# A helical minibinder against a PLAT domain-containing protein

The starting design is a 94-residue minibinder that lays two helices across the strands and neighbouring loops of a PLAT domain-containing protein from a Rikenellaceae bacterium. All structures and outcomes here come from computational prediction and assessment of the interface, not from measurement.

Target sequence: MAETALYTISLTTDFEEWSRYNVFMMGSCRDVDGTSSDFVHLISKGSTDGNSFAPSTAAHRHLQLATPECAAFDLYIYVVANTLPSSRIIGQCPPFEVQLRICANGNEVYAKPHTVNQWGGATIYIEFPRK

Starting binder: MSLKKLEKLLKLLRSVIKETEDIMENIFENQVQEVLEEADEEDEEQVEELLSFLRRNYRRQISPLLAYKRRVERRLNRQRRRQRRRRRRRRRRR

Here is the predicted structure of the unmutated complex.
Amino acid sequence: MAETALYTISLTTDFEEWSRYNVFMMGSCRDVDGTSSDFVHLISKGSTDGNSFAPSTAAHRHLQLATPECAAFDLYIYVVANTLPSSRIIGQCPPFEVQLRICANGNEVYAKPHTVNQWGGATIYIEFPRK
Amino acid sequence: MSLKKLEKLLKLLRSVIKETEDIMENIFENQVQEVLEEADEEDEEQVEELLSFLRRNYRRQISPLLAYKRRVERRLNRQRRRQRRRRRRRRRRR
Repeated sequence: MAETALYTISLTTDFEEWSRYNVFMMGSCRDVDGTSSDFVHLISKGSTDGNSFAPSTAAHRHLQLATPECAAFDLYIYVVANTLPSSRIIGQCPPFEVQLRICANGNEVYAKPHTVNQWGGATIYIEFPRK
Repeated sequence: MSLKKLEKLLKLLRSVIKETEDIMENIFENQVQEVLEEADEEDEEQVEELLSFLRRNYRRQISPLLAYKRRVERRLNRQRRRQRRRRRRRRRRR
């Protein structure tokens, strides 16, 4: 039988203009028999008033989502730009990194950077445990 | 997953999609207009490149959300049909 764990998914970044982005995390958890048992989600919004230069809150810069105890989960993370970058020149707005970290019962089982396009955001899909 | 949980997930997806659409509408109607008004002749090629780039990126952002919503809708419809059939069978056995 598959083992279960309490998973924590963390997304962090030091990108200066992170307040320009909303983050939506949505996924589902599966039981030991393979059936979907629950869903998990997180919504974290940056600035919505057009002030792209306001600092991000600590909570928005260090996102954390916990699952109930489950055998497996899948998760979509959507990073959506709220405003245009500060430069109109595409080449002056290179991609930036966010760090995705997954812990199972407090033990790190995944840590990988993911690239976010400043203009178009990113869609990240993860399934864990990996096969 | 229970019907109630699937319905909550679908409501969340609809809200996220609507919010994403509202954001893109604001970008195209308000923020791009400011860029166009501030652009001079030497910026014209860059502005056209930006507009093309933004249209592509909008589709890349919204398309996965719509696909996920369709998957949830199909799952919800299947589960609703199963529940209706189970209730009909229980009533007949009485």

Target residues are labelled as such throughout, and all others belong to the binder. On helix 1, L9, L12 and V16 cover target F39, H41 and F24, flanked by salt bridges from K5 to target D38 and from E19 to target K45. On helix 2, L50, F53 and L54 gather around target W119, while Q61, L65 and Y68 follow target V80, Y78 and Y76. Each candidate is built on the best design so far, called the template, and compared with it.

## The central strands and their aromatic residues

With I27S+Q61H, the modelled interface deteriorates sharply. The small serine gives up isoleucine's contact with target L84. H61 lies against target Y78 and V80 but lacks glutamine's hydrogen bond to the backbone of target G120. The whole binder shifts, and M1 loses its backbone hydrogen bond to target S36. Either substitution could be responsible, and neither is kept.

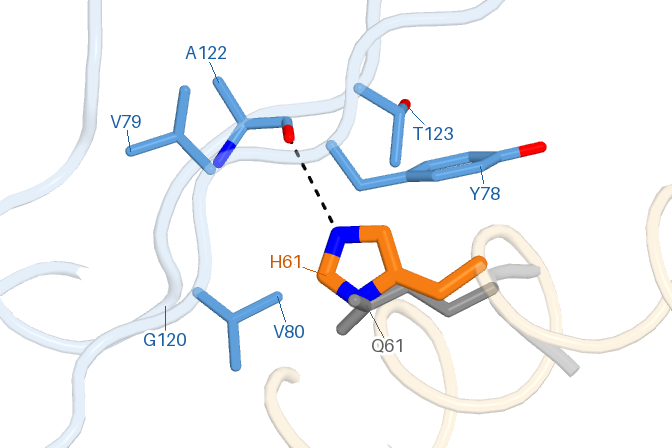
Q61H near target Y78, V80 and G120, with the old binder laid onto the new pose, the old side chain in gray, the new in orange and target residues in blue. The close-ups each come from a single predicted structure, whose polar contacts are dashed; the text counts only contacts that most of the models share.

The next candidate carries Y68L, and the modelled interface improves. Tyrosine rested on target M26 and Y76, whereas leucine sits against target Y76 and Y78. L9 now reaches target M26, and Q61 moves its hydrogen bond from the backbone of target G120 to that of target A81. A smaller hydrophobic side chain may let both helices settle more comfortably. This becomes the template.

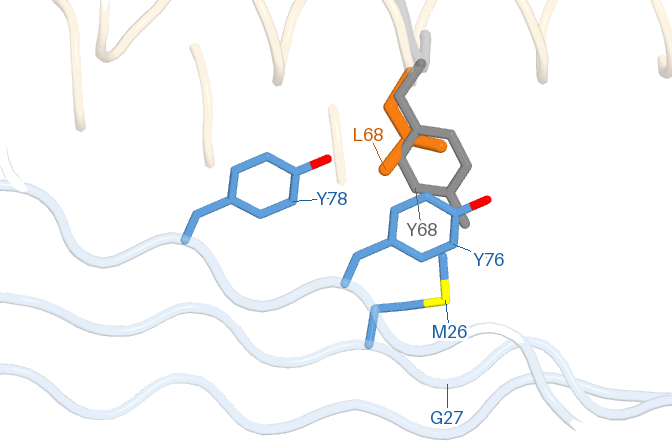
Y68L beside target M26, Y76 and Y78.

L12F makes the modelled interface deteriorate markedly. Leucine touches target F24 and H41; phenylalanine keeps the histidine but trades target F24 for target M26 and I43. Neighbouring L13 also loses target F24. Despite its new contacts, the ring probably disturbs how helix 1 is seated, and L12 stays.

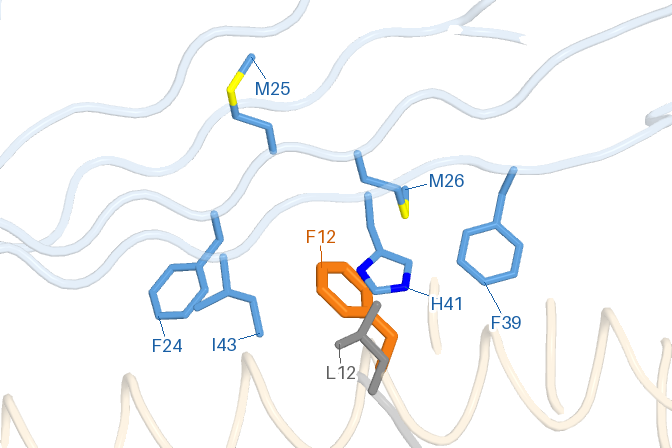
L12F among target F24, M26, H41 and I43.

T20V leaves the modelled interface essentially unchanged. Replacing a hydroxyl with a methyl turns a glancing contact with target V80 into closer packing, while P64 loses contact with target Y78. The template keeps threonine.

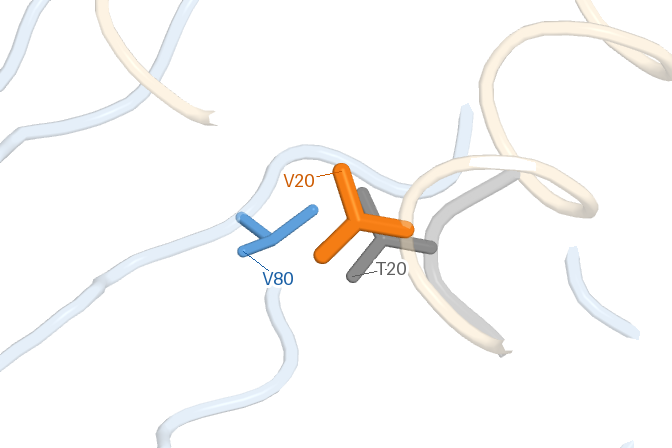
T20V next to target V80.

## The loop edges and adjoining strands

Under I27V+D43E+N57D, the modelled interface deteriorates. I27 spans target N82, T83 and L84, but the shorter valine reaches only the last. N57 leans on target W119 and hydrogen-bonds to the backbone of target G120, whereas aspartate merely grazes that glycine. Position 43 has no persistent contact in either form. Thinner coverage of the two loops is a plausible cause, and the set is dropped.

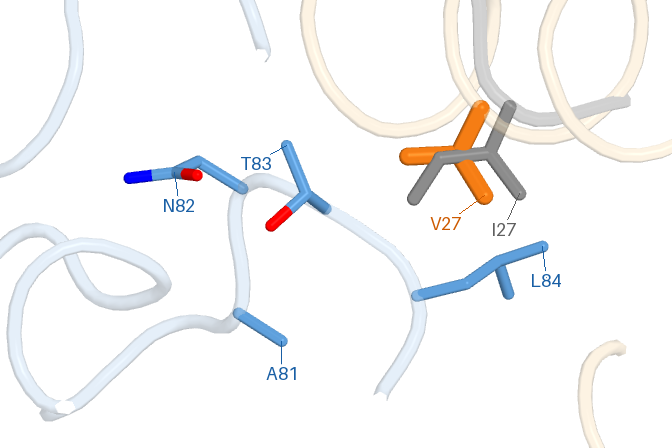
I27V alongside target N82, T83 and L84.

When I23H is tried, the modelled interface deteriorates. Histidine preserves isoleucine's contact with target N82 and adds hydrogen bonds to target N22 and N82, so the contacts alone do not explain the result. Polar groups must shed water to pair at an interface, and the new bonds may not repay that cost. I23 remains.

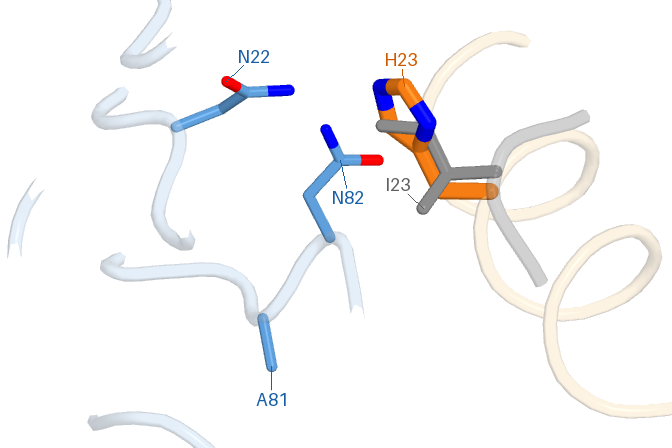
I23H with target N22, A81 and N82.

L12M+I23L+L68V causes a large deterioration of the modelled interface. Methionine adds target M26 to leucine's contacts, L23 still meets target N82, and the shorter V68 holds target Y76 but loses target Y78. At the binder's N-terminus, M1 loses its hydrogen bond to target S36. The cause cannot be assigned to one substitution, but keeping side chains hydrophobic is evidently not enough. The template stands.

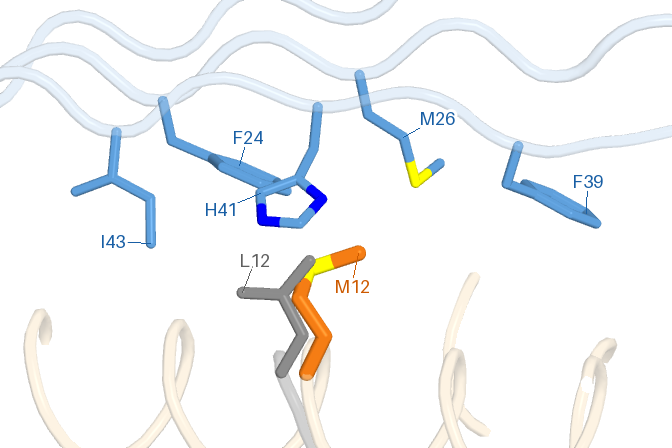
L12M among target F24, M26 and H41.

With L12F+L54A, the modelled interface deteriorates steeply. F12 again leaves target F24, while alanine retains target W119 but cannot reach target L84 as leucine did. Since L12F alone is already very damaging, this discarded candidate says little about L54A.

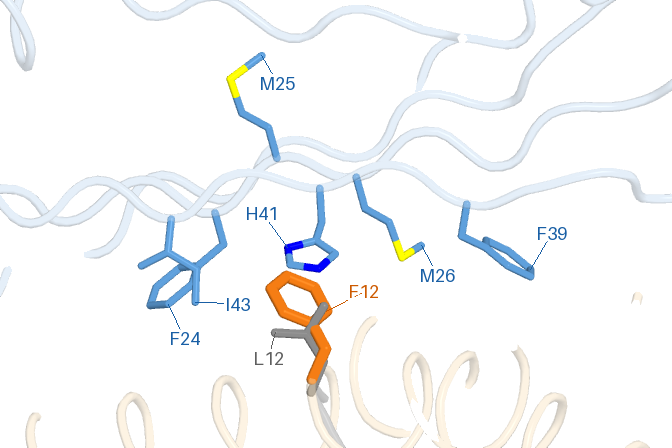
L12F with target F24, M26, F39, H41 and I43.

For R55E+L66K+L68W, the result is a deterioration of the modelled interface. Positions 55 and 66 make no lasting target contact before or after. Tryptophan meets target M26 and Y76, as the original tyrosine did, and gives up target Y78. That fits the idea that a bulky ring suits position 68 less than leucine, although the charge changes may also matter. None is retained.

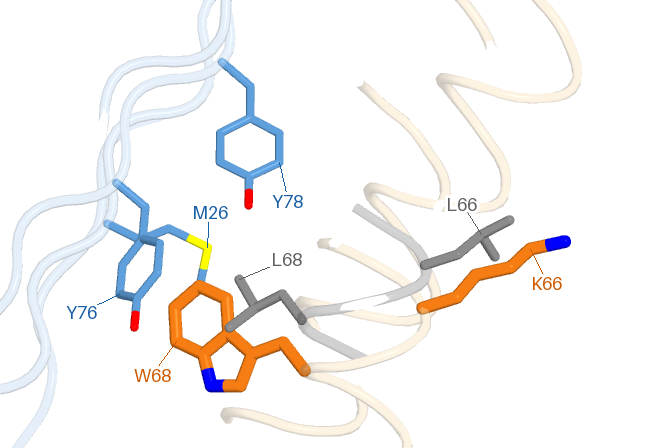
L68W and L66K, shown with target M26, Y76 and Y78.

K8H+L50D comes next, and the modelled interface deteriorates. Position 8 stays against target F39. Aspartate remains in leucine's place beside target I90 and W119 and adds a hydrogen bond to the backbone of target I90, but L54 loses target L84. Placing a charge against these hydrophobic side chains is probably costly, though it is not tested alone. The pair is set aside.

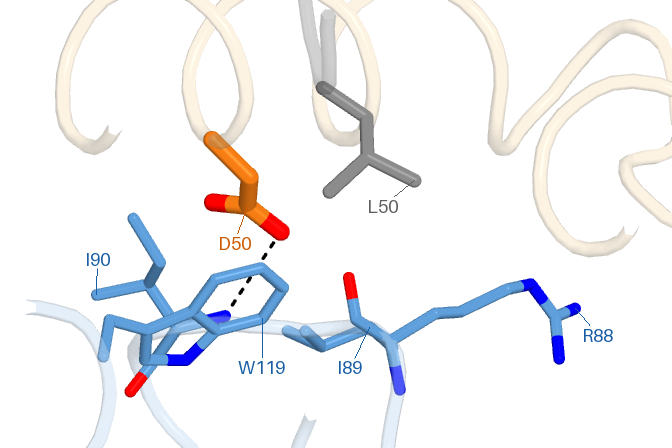
L50D near target R88, I90 and W119.

## The surface beneath helix 2

After R71M, the modelled interface is much the same. Arginine and methionine both only brush target Y76, suggesting that the charge contributes little in this pose. The template keeps R71.

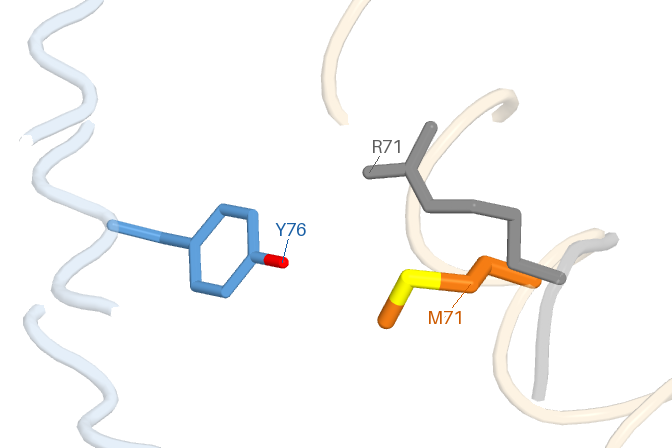
R71M beside target Y76.

With N57D+Q61A+P64S, the modelled interface improves. Positions 57 and 61 surrender their hydrogen bonds to the target backbone, and alanine makes only faint contact. Serine keeps proline's contact with target Y78 and adds a hydrogen bond to it, while T20, I23 and Y58 close around target V80, where Q61 used to lie.

Removing a proline may relax the helix, and trimming glutamine may make room for neighbours. No single substitution can be credited, and N57D has also appeared in a rejected set. All three join Y68L in the template.

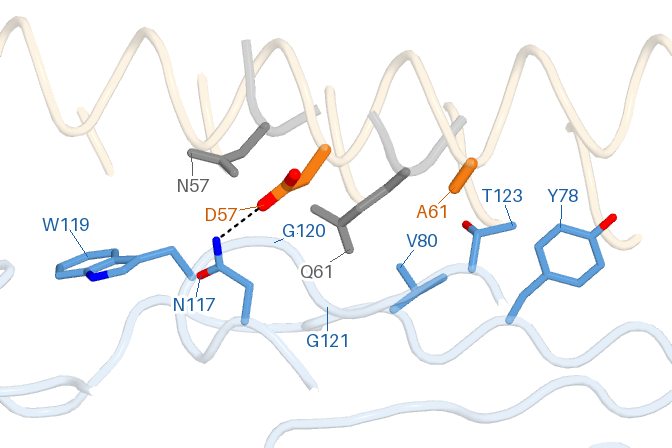
Q61A and N57D near target Y78, V80, W119 and G120.

S64I makes the modelled interface deteriorate severely. Isoleucine touches target Y76 and T123 but loses both packing and hydrogen bonding with target Y78, and T20 parts from target V80. A bulky branched side chain seems to fit poorly where the helix runs close to the target. Serine stays.

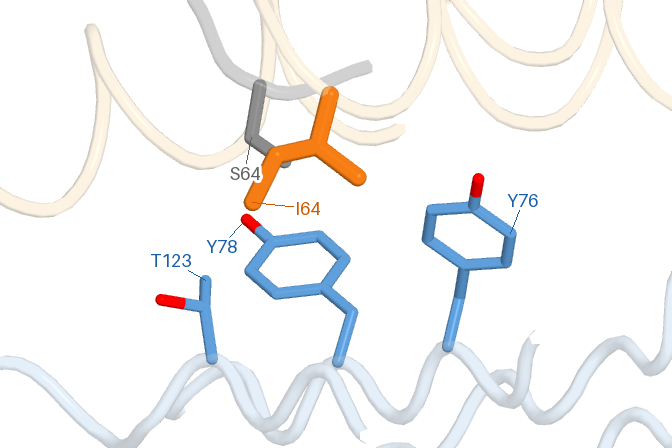
S64I among target Y76, Y78 and T123.

L51K produces no appreciable change in the modelled interface. Neither side chain consistently engages the target, which probably explains why the charge is tolerated. It is not carried forward.

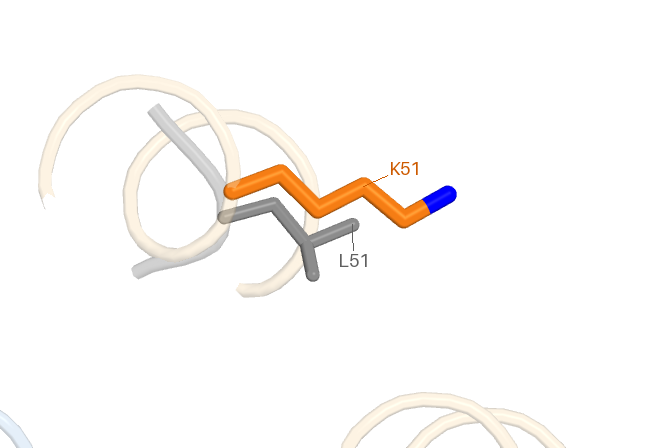
L51K, with no target residue close enough to be drawn.

With Q46F, the modelled interface holds about level. Phenylalanine rests on target I90, which glutamine only skimmed, but this extra hydrophobic contact brings no clear benefit. Q46 remains.

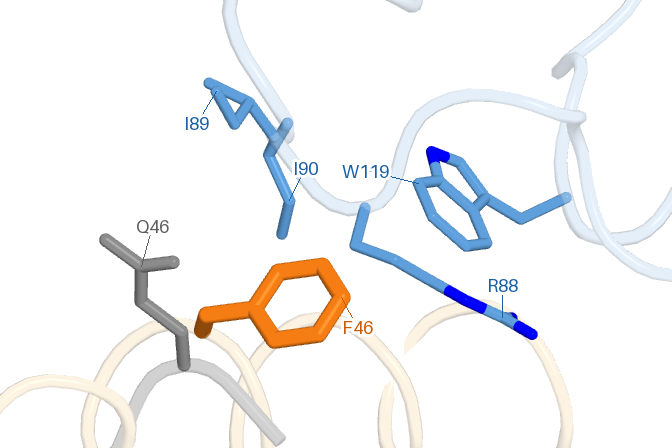
Q46F near target R88, I90 and W119.

Under R71K+R75E, the modelled interface improves. In the template, R71 now hydrogen-bonds to target Y76, and R75 to target S36. Lysine instead forms a salt bridge with target D74, despite the nearby positive charge of target R30, and glutamate lies against target F39. The backbone of S64 also gains a hydrogen bond to target Y78. Better charge pairing may contribute, though the two effects cannot be separated. Both are kept.

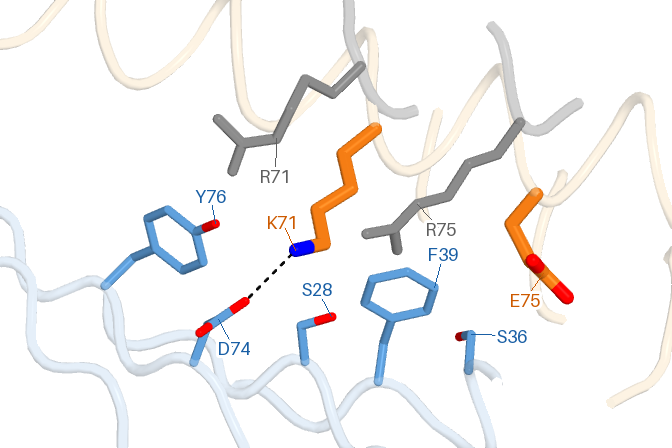
R71K and R75E with target S36, F39, D74 and Y76.

## The interface as a whole

The best design overall is N57D+Q61A+P64S+Y68L+R71K+R75E, with every substitution on helix 2. Its modelled interface is greatly improved over the start and is predicted with confidence.

Final binder: MSLKKLEKLLKLLRSVIKETEDIMENIFENQVQEVLEEADEEDEEQVEELLSFLRRDYRRAISSLLALKRKVERELNRQRRRQRRRRRRRRRRR

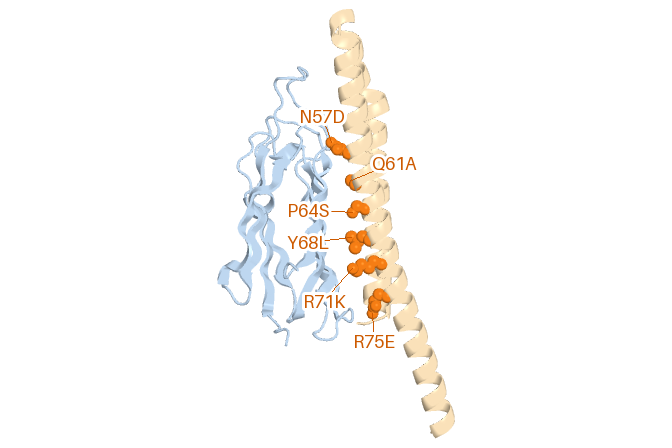
The final complex, with the target in pale blue, the binder in pale orange and side chains that differ from the start as orange spheres.

The predictions favor hydrophobic side chains of moderate size across the target's strands: L6 and L9 on target F39, L12 by target H41, L13, V16 and L65 on target F24, and L68 on target M26 and Y76. Toward the loops, they favor keeping I23 and I27 along target N82 to L84, and L50 and L54 on target W119. Near target Y78, the preferred combination has small residues, alanine at 61 and a hydrogen-bonding serine at 64. Salt bridges border this surface, joining K5, E19, E34 and K71 to target D38, K45, R88 and D74, respectively.

The predictions disfavor phenylalanine at 12, histidine at 23 and isoleucine at 64. Combined substitutions argue more tentatively against shortening position 27, charging position 50, or placing valine or tryptophan at 68. On this target, an added contact or hydrogen bond appears to count for less than side chains that let both helices sit well together.